# A nanobody against 2,3-dihydroxy-2,3-dihydro-phenylpropionate dehydrogenase

An arginine near the end of a helix marks this site on 2,3-dihydroxy-2,3-dihydro-phenylpropionate dehydrogenase from Enterobacteriaceae. Around it lie hydrophobic strand residues and polar loops, the surface that a nanobody is modelled to cover. All structures and outcomes here are computed by structure prediction, and nothing has been measured in a laboratory.

Target sequence: MSDLHNESIFITGGGSGLGLALVERFIEEGAQVATLELSAAKVASLRQRFGEHILAVEGNVTCYADYQRAVDQILTRSGKLDCFIGNAGIWDHNASLVNTPAERLETGFHELFNVNVLGYLLGAKACAPALIASEGSMIFTLSMADISSSTLTGA

Starting nanobody: QVQLQESGGGLVQAGESLRLSCAASGGISSLRNMGWFRQAPGKEREFVASISWSSGRSYAMDFVKGRFTISRDNSKNTLYLQMNSLKPEDTAVYYCAAVRKDPSNTWGGGWDYWGQGTQVTVSS

In silico complex, binder last:
Amino acid sequence: MSDLHNESIFITGGGSGLGLALVERFIEEGAQVATLELSAAKVASLRQRFGEHILAVEGNVTCYADYQRAVDQILTRSGKLDCFIGNAGIWDHNASLVNTPAERLETGFHELFNVNVLGYLLGAKACAPALIASEGSMIFTLSMADISSSTLTGA
Amino acid sequence: QVQLQESGGGLVQAGESLRLSCAASGGISSLRNMGWFRQAPGKEREFVASISWSSGRSYAMDFVKGRFTISRDNSKNTLYLQMNSLKPEDTAVYYCAAVRKDPSNTWGGGWDYWGQGTQVTVSS
């Protein structure tokens, strides 16, 4: 009863949160799942938990070469890529508006855009040729950060 | 049991073209993908290109993009690699390989069937 049998899925940020939940579900549905994950500890945890059902690649979603290396490993092992899911992102839910210097806020904003927007663009760029060849798809998760919660804590 | 046999290798000069063939026999209806790998002396085997058995859609790695074209003739069960604008760094043994349809969702094992390889040598 596998709906994703023989599907090759590459998701960014599969080591925690929504990404990990997606990894678990896709493996349950019969997919070959690969992920690009910044944290070596999260990569090790994914390998321990899922064994040969996961292809976990340590790398940075703001680094195009890391995407290329991950796609190369996927294609070397499976010969195709059916779906790319841009999911990695960062949020600063604990930032204190009152206690954070204005310069730090500007720097933090640029960091968020580099991870959240550039990471999706680089992933799409790296995966597009393989996805075109497989007639595959791209999915991008969107986060609705609860900025009001961070503001209400006033920290 | 799928059997793969490469042919068409040889010695060519840089800039010339060569077409490799891979004849497939046996349980061919069980294949998901076919592809080409290569191994230069002293280096690890590397993936070059693949093609879907059913759709005929294909992918080639960036280091050969625009120069190599993988194709398949369903009526002859033959996989091809058209290699244009060959460079000395393309010198390698080229292997045909295939992946069968697999209900398992593991990454282990890699490609299931391999040919014996055909030598391609590109002189400058």

Numbering runs sequentially along each chain, without an antibody scheme. Each round mutates the running best, initially the starting nanobody, and is judged against it.

## Round 1: W107M

The binder's Trp107, in CDR3, lies against the target's Gln32, Val33, Ala34, Ile54, Leu55, Ile74 and Arg77. It also hydrogen-bonds to the backbones of target Val33 and Glu52. Should the binder carry W107M, its affinity is predicted to fall.

The model cannot place the variant reliably, and the mutation is dropped. Methionine is hydrophobic, but probably cannot replace the broad indole ring and its hydrogen-bond donor.

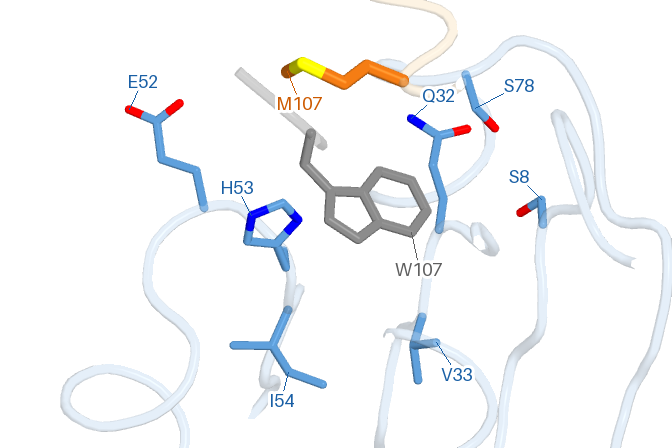
W107M near target Gln32, Val33 and Ile54, with the old side chain gray, the new one orange and target residues blue. In every panel, a dashed line is a polar contact in that particular model; the text counts only contacts that most of the models share.

## Round 2: T106G, G108F and G110E

In CDR3, Thr106 rests on the target's Glu52 and bonds through its backbone to the target's Gln32. Gly108 and Gly110 only graze target Glu52 and Arg77, respectively. This variant is predicted to bind much less strongly.

No dependable pose emerges, and the set is discarded. Lost threonine contacts or crowding at either glycine could be responsible.

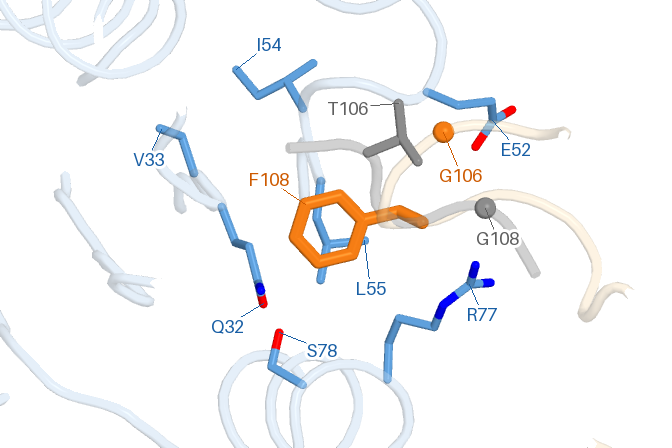
G108F and T106G near target Gln32, Glu52 and Arg77.

## Round 3: G108K

Here the binder's Gly108, which brushes the target's Glu52, changes alone. From what the model says, G108K likely diminishes binding sharply.

The placement becomes uncertain, so glycine stays. Although lysine could in principle pair with that glutamate, its positive charge may sit badly near the target's Arg77.

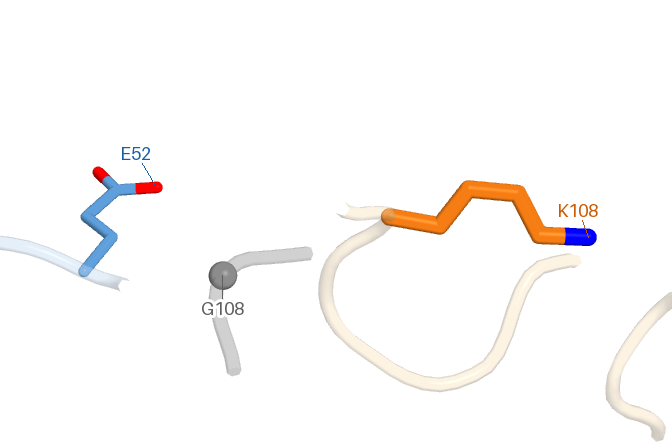
G108K beside target Glu52.

## Round 4: D102N

Asp102, in CDR3, uses its backbone to hydrogen-bond to the target's Asn6. With D102N, the binder is predicted to hold the target more firmly.

Asn102 keeps that bond and adds a side-chain bond to the same residue. An amide can donate as well as accept hydrogen bonds, which plausibly suits an asparagine partner. This variant becomes the running best.

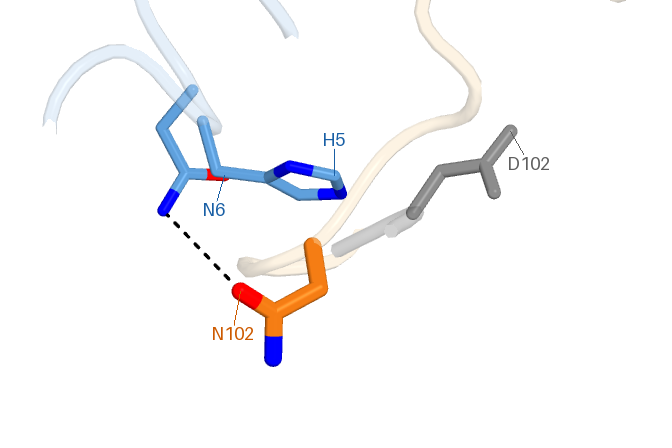
D102N beside target His5 and Asn6.

## Round 5: N33R, T106G and G110L

Asn33, in CDR1, lightly touches the target's Gly79 and Lys80. In CDR3, Thr106 meets target Gln32, Glu52 and His53, while Gly110 skims target Arg77. Should the binder carry all three mutations, its predicted affinity drops steeply.

The model finds no convincing arrangement, and none is kept. An arginine near the target's Lys80 is one suspect, but the effects cannot be separated here.

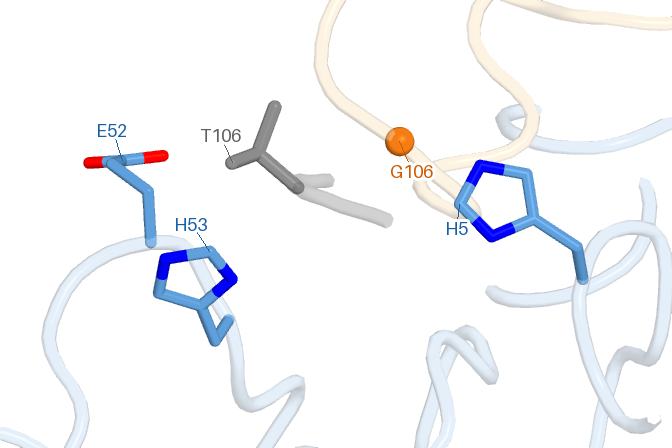
T106G near target His5, Glu52 and His53.

## Round 6: R32W, S50H and W111T

The binder's Arg32 (CDR1) bonds to the backbones of target Asn6 and Ser78, despite the like charge of target Lys80 nearby. Ser50 (CDR2) bonds to the backbone of target Gly79. Trp111 (CDR3) bonds to that of target Thr76 and covers target residues 77 to 79. The triple variant is expected to bind far less strongly.

Its pose is unresolved, and it is set aside. All three original side chains grip the target's helix end and the following loop, so replacing them together probably dismantles that grip.

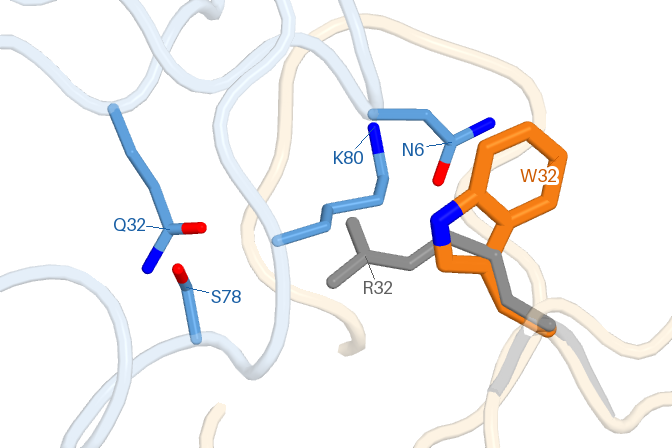
R32W near target Asn6, Gln32, Ser78 and Lys80.

## Round 7: N105R, G108D and G110L

In CDR3, Asn105 hydrogen-bonds to the target's His53 and Ile27 backbone, and touches its Gly30 and Ala31. Gly108 now makes a backbone bond to target Glu52, and Gly110 has only glancing contact with target Arg77. From what the model says, these mutations likely enhance binding greatly.

Asp108 forms a salt bridge with the target's Arg77, and Leu110 nestles against its Gln32, Arg77 and Ser78. Arg105 has no lasting contact. Elsewhere, the binder's Thr106 loses its bond to target Gln32, while Arg32 gains one. The binder's Asn33 bonds to the backbone of target Ser78, and Phe47 reaches target Gly79.

Meeting the target's arginine with both an opposite charge and a hydrophobic neighbor is a plausible explanation, though no mutation is isolated. All three enter the running best.

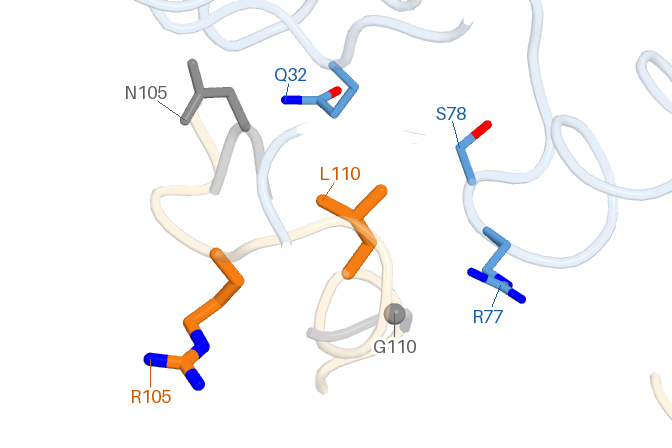
N105R and G110L, shown with target Gln32, Arg77 and Ser78.

## Round 8: I28T, R32D and T106G

The binder's Ile28, in CDR1, has no regular partner. Arg32 bonds to target Asn6, Gln32 and Ser78, and Thr106 leans on target Glu52 and His53. With these mutations, the modelled binder holds the target much less firmly.

Thr28 stays out of contact, while Asp32 and Gly106 only skim the surface. Aspartate removes the charge conflict with the target's Lys80, but is short and cannot donate arginine's hydrogen bonds, which may matter more. The set is rejected.

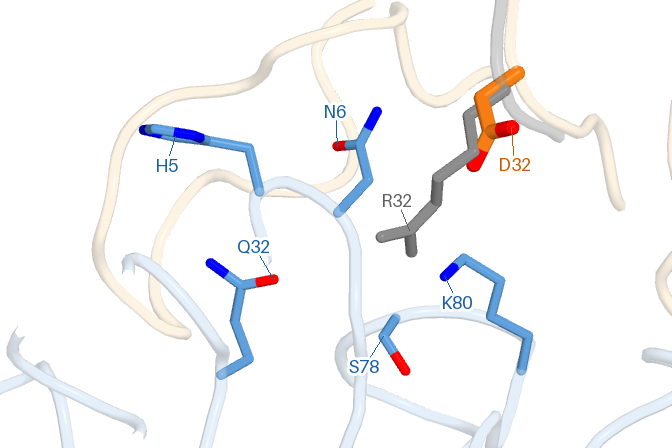
R32D near target Asn6, Gln32, Ser78 and Lys80.

## Round 9: N33R

The binder's Asn33 now hydrogen-bonds to the backbone of the target's Ser78. Should the binder carry N33R alone, its affinity is expected to fall a long way.

The model settles on no trustworthy pose, so asparagine stays. Arginine is probably too long here, or repelled by the target's Lys80. This mutation may therefore have contributed to the loss in round 5.

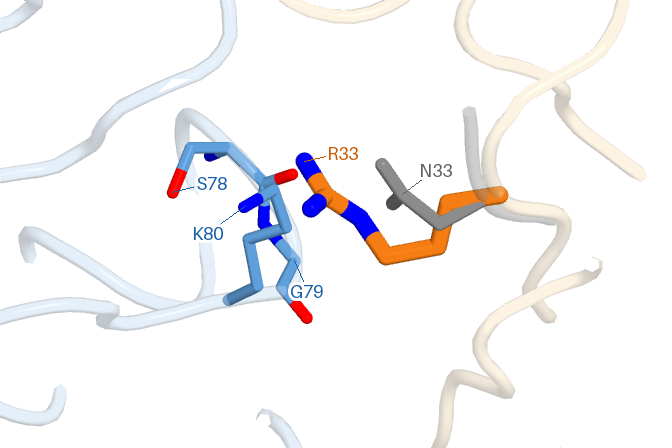
N33R beside target Ser78, Gly79 and Lys80.

## Round 10: S50G, R57K and Y59H

In CDR2, Ser50 bonds to the target's Gly79, and Arg57 touches its Ala133 and forms a salt bridge with its Glu135. Tyr59 lies on target Leu75, Pro129 and Ala130. This variant is predicted to bind far less strongly.

Lys57 preserves the salt bridge, but Gly50 loses contact, and His59 meets only target Leu75 and Ala133. The missing hydroxyl at 50 and the smaller ring at 59 are the likelier causes. None is carried forward.

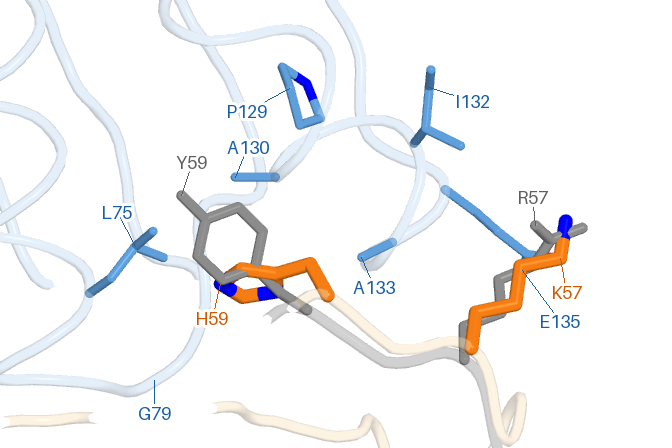
R57K and Y59H near target Leu75, Pro129, Ala133 and Glu135.

## Round 11: P103Y

Pro103, in CDR3, makes faint contact with the target's His5, Asn6 and Gln32. From what the model says, P103Y likely diminishes binding severely.

The variant cannot be docked with confidence, and proline is retained. Such light contacts do not explain the loss. Proline may hold the loop in shape, or tyrosine may not fit.

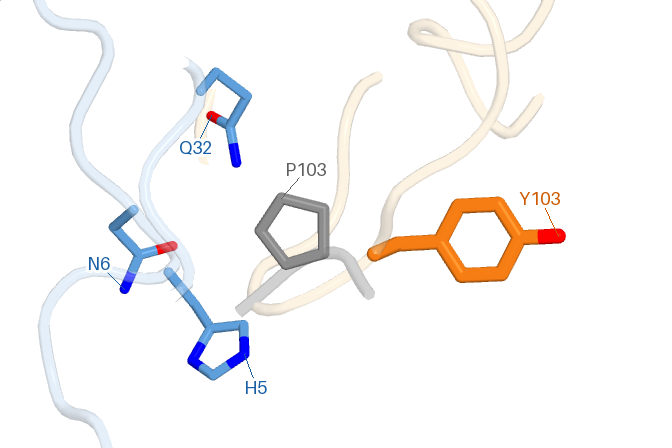
P103Y near target His5, Asn6 and Gln32.

## Round 12: I28T

The binder's Ile28, still without a consistent target partner, now changes alone. With I28T, the binder is predicted to hold the target about as firmly.

Thr28 likewise stays clear of the target, and the running best is unchanged. This suggests that the loss in round 8 comes from R32D, T106G or both.

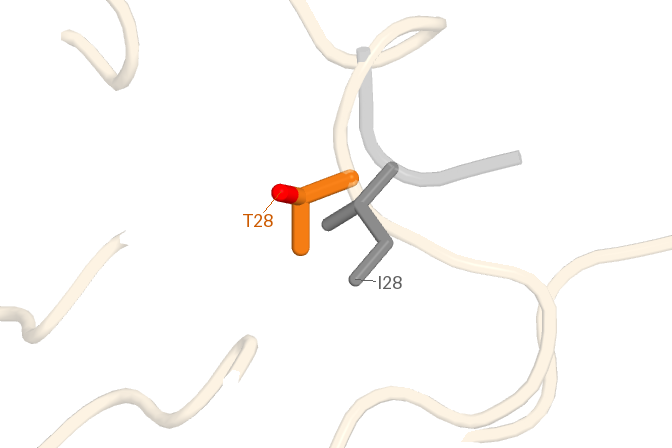
I28T, with no target residue close enough to be drawn.

## Round 13: Y59A

The binder's Tyr59 spans the target's Leu75, Pro129 and Ala130. Should the binder carry Y59A, its computed affinity falls.

Ala59 just reaches target Ala130 and Ala133. The binder's Arg32 loses its bond to the backbone of target Asn6, though Arg105 picks up target Gly30 and His53. A methyl group probably leaves this hydrophobic patch poorly covered, so tyrosine stays.

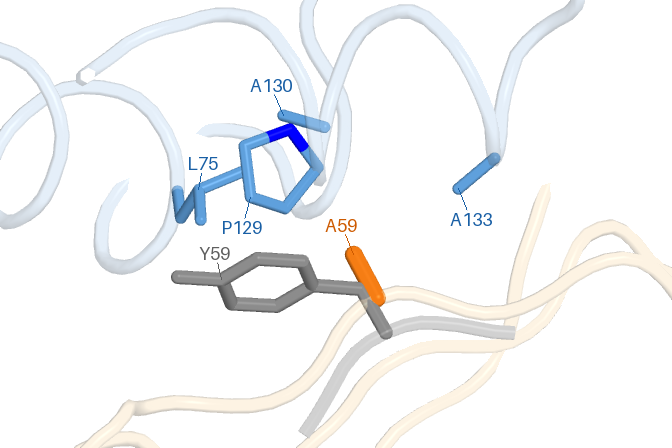
Y59A near target Leu75, Pro129, Ala130 and Ala133.

## Round 14: K101N, W107H and D108Y

In CDR3, Lys101 grazes the target's Asn6, Trp107 occupies the hydrophobic patch around its Val33 and Ile54, and Asp108 pairs with its Arg77. The variant is expected to bind much less strongly.

No reliable complex is obtained, and the mutations are dropped. A smaller, more polar ring at 107 and the loss of the acid at 108 could each contribute.

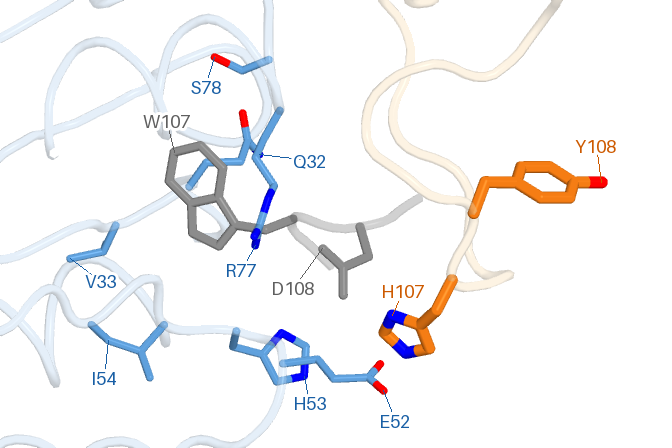
W107H and D108Y near target Val33, Glu52, Ile54 and Arg77.

## Round 15: W111D

The binder's Trp111 bonds to the backbones of target Thr76 and Arg77 and lies across target residues 77 to 79. From what the model says, W111D likely diminishes binding markedly.

The pose becomes doubtful, and tryptophan is kept. Aspartate offers neither a broad face nor a donor for backbone carbonyls, and the nearby target arginine apparently does not compensate.

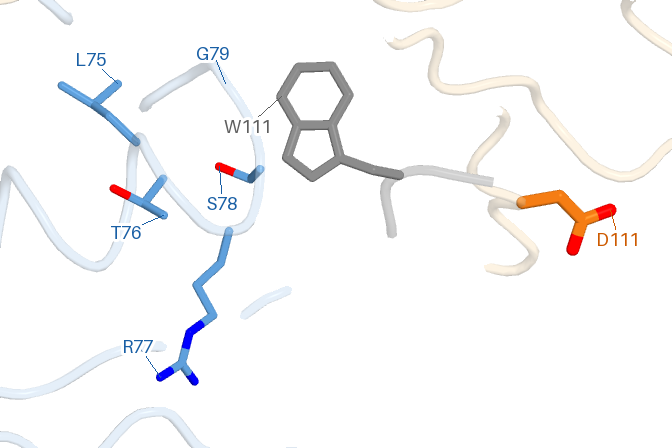
W111D beside target Thr76, Arg77, Ser78 and Gly79.

## The resulting design

The overall best comes from round 7 and carries D102N, N105R, G108D and G110L. It is predicted to bind far more strongly than the starting nanobody, with a confidently modelled interface.

Final sequence: QVQLQESGGGLVQAGESLRLSCAASGGISSLRNMGWFRQAPGKEREFVASISWSSGRSYAMDFVKGRFTISRDNSKNTLYLQMNSLKPEDTAVYYCAAVRKNPSRTWDGLWDYWGQGTQVTVSS

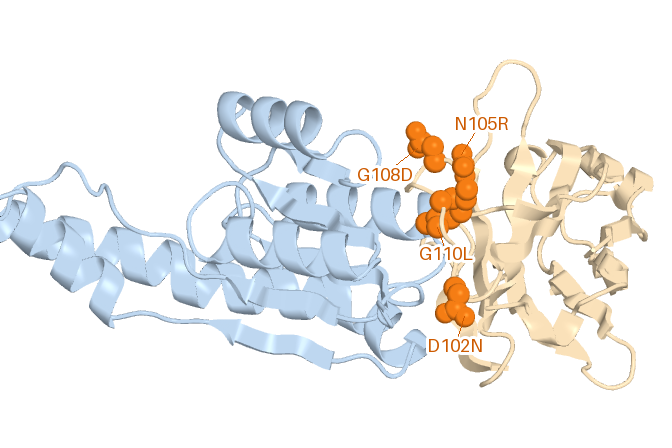
The final complex, with the target pale blue, the binder pale orange and side chains that differ from the start as orange spheres.

## What this target wants

The predictions favor tryptophan at binder position 107, on the patch formed by the target's Val33, Ala34, Ile54, Leu55 and Ile74. They favor another at 111, bonding to the backbone at the target's helix end. Tyrosine at 59 suits the target's Leu75 and Pro129, and an amide at 102 suits its Asn6.

Around the target's Arg77, they favor an acid at 108 and leucine at 110, although these arrive only together with Arg105. The binder's Arg32, Asn33 and Ser50 supply hydrogen bonds to the target's Ser78 and Gly79 backbone, and a basic residue at 57 pairs with its Glu135. Of these four, only Asn33 is tested alone.

The predictions argue against shrinking the aromatic residues, placing lysine at 108 or arginine at 33, and exchanging Pro103 for tyrosine. Every variant with glycine at 106 also fares poorly, though always alongside other mutations. Position 28, away from the interface, accepts threonine with little predicted effect.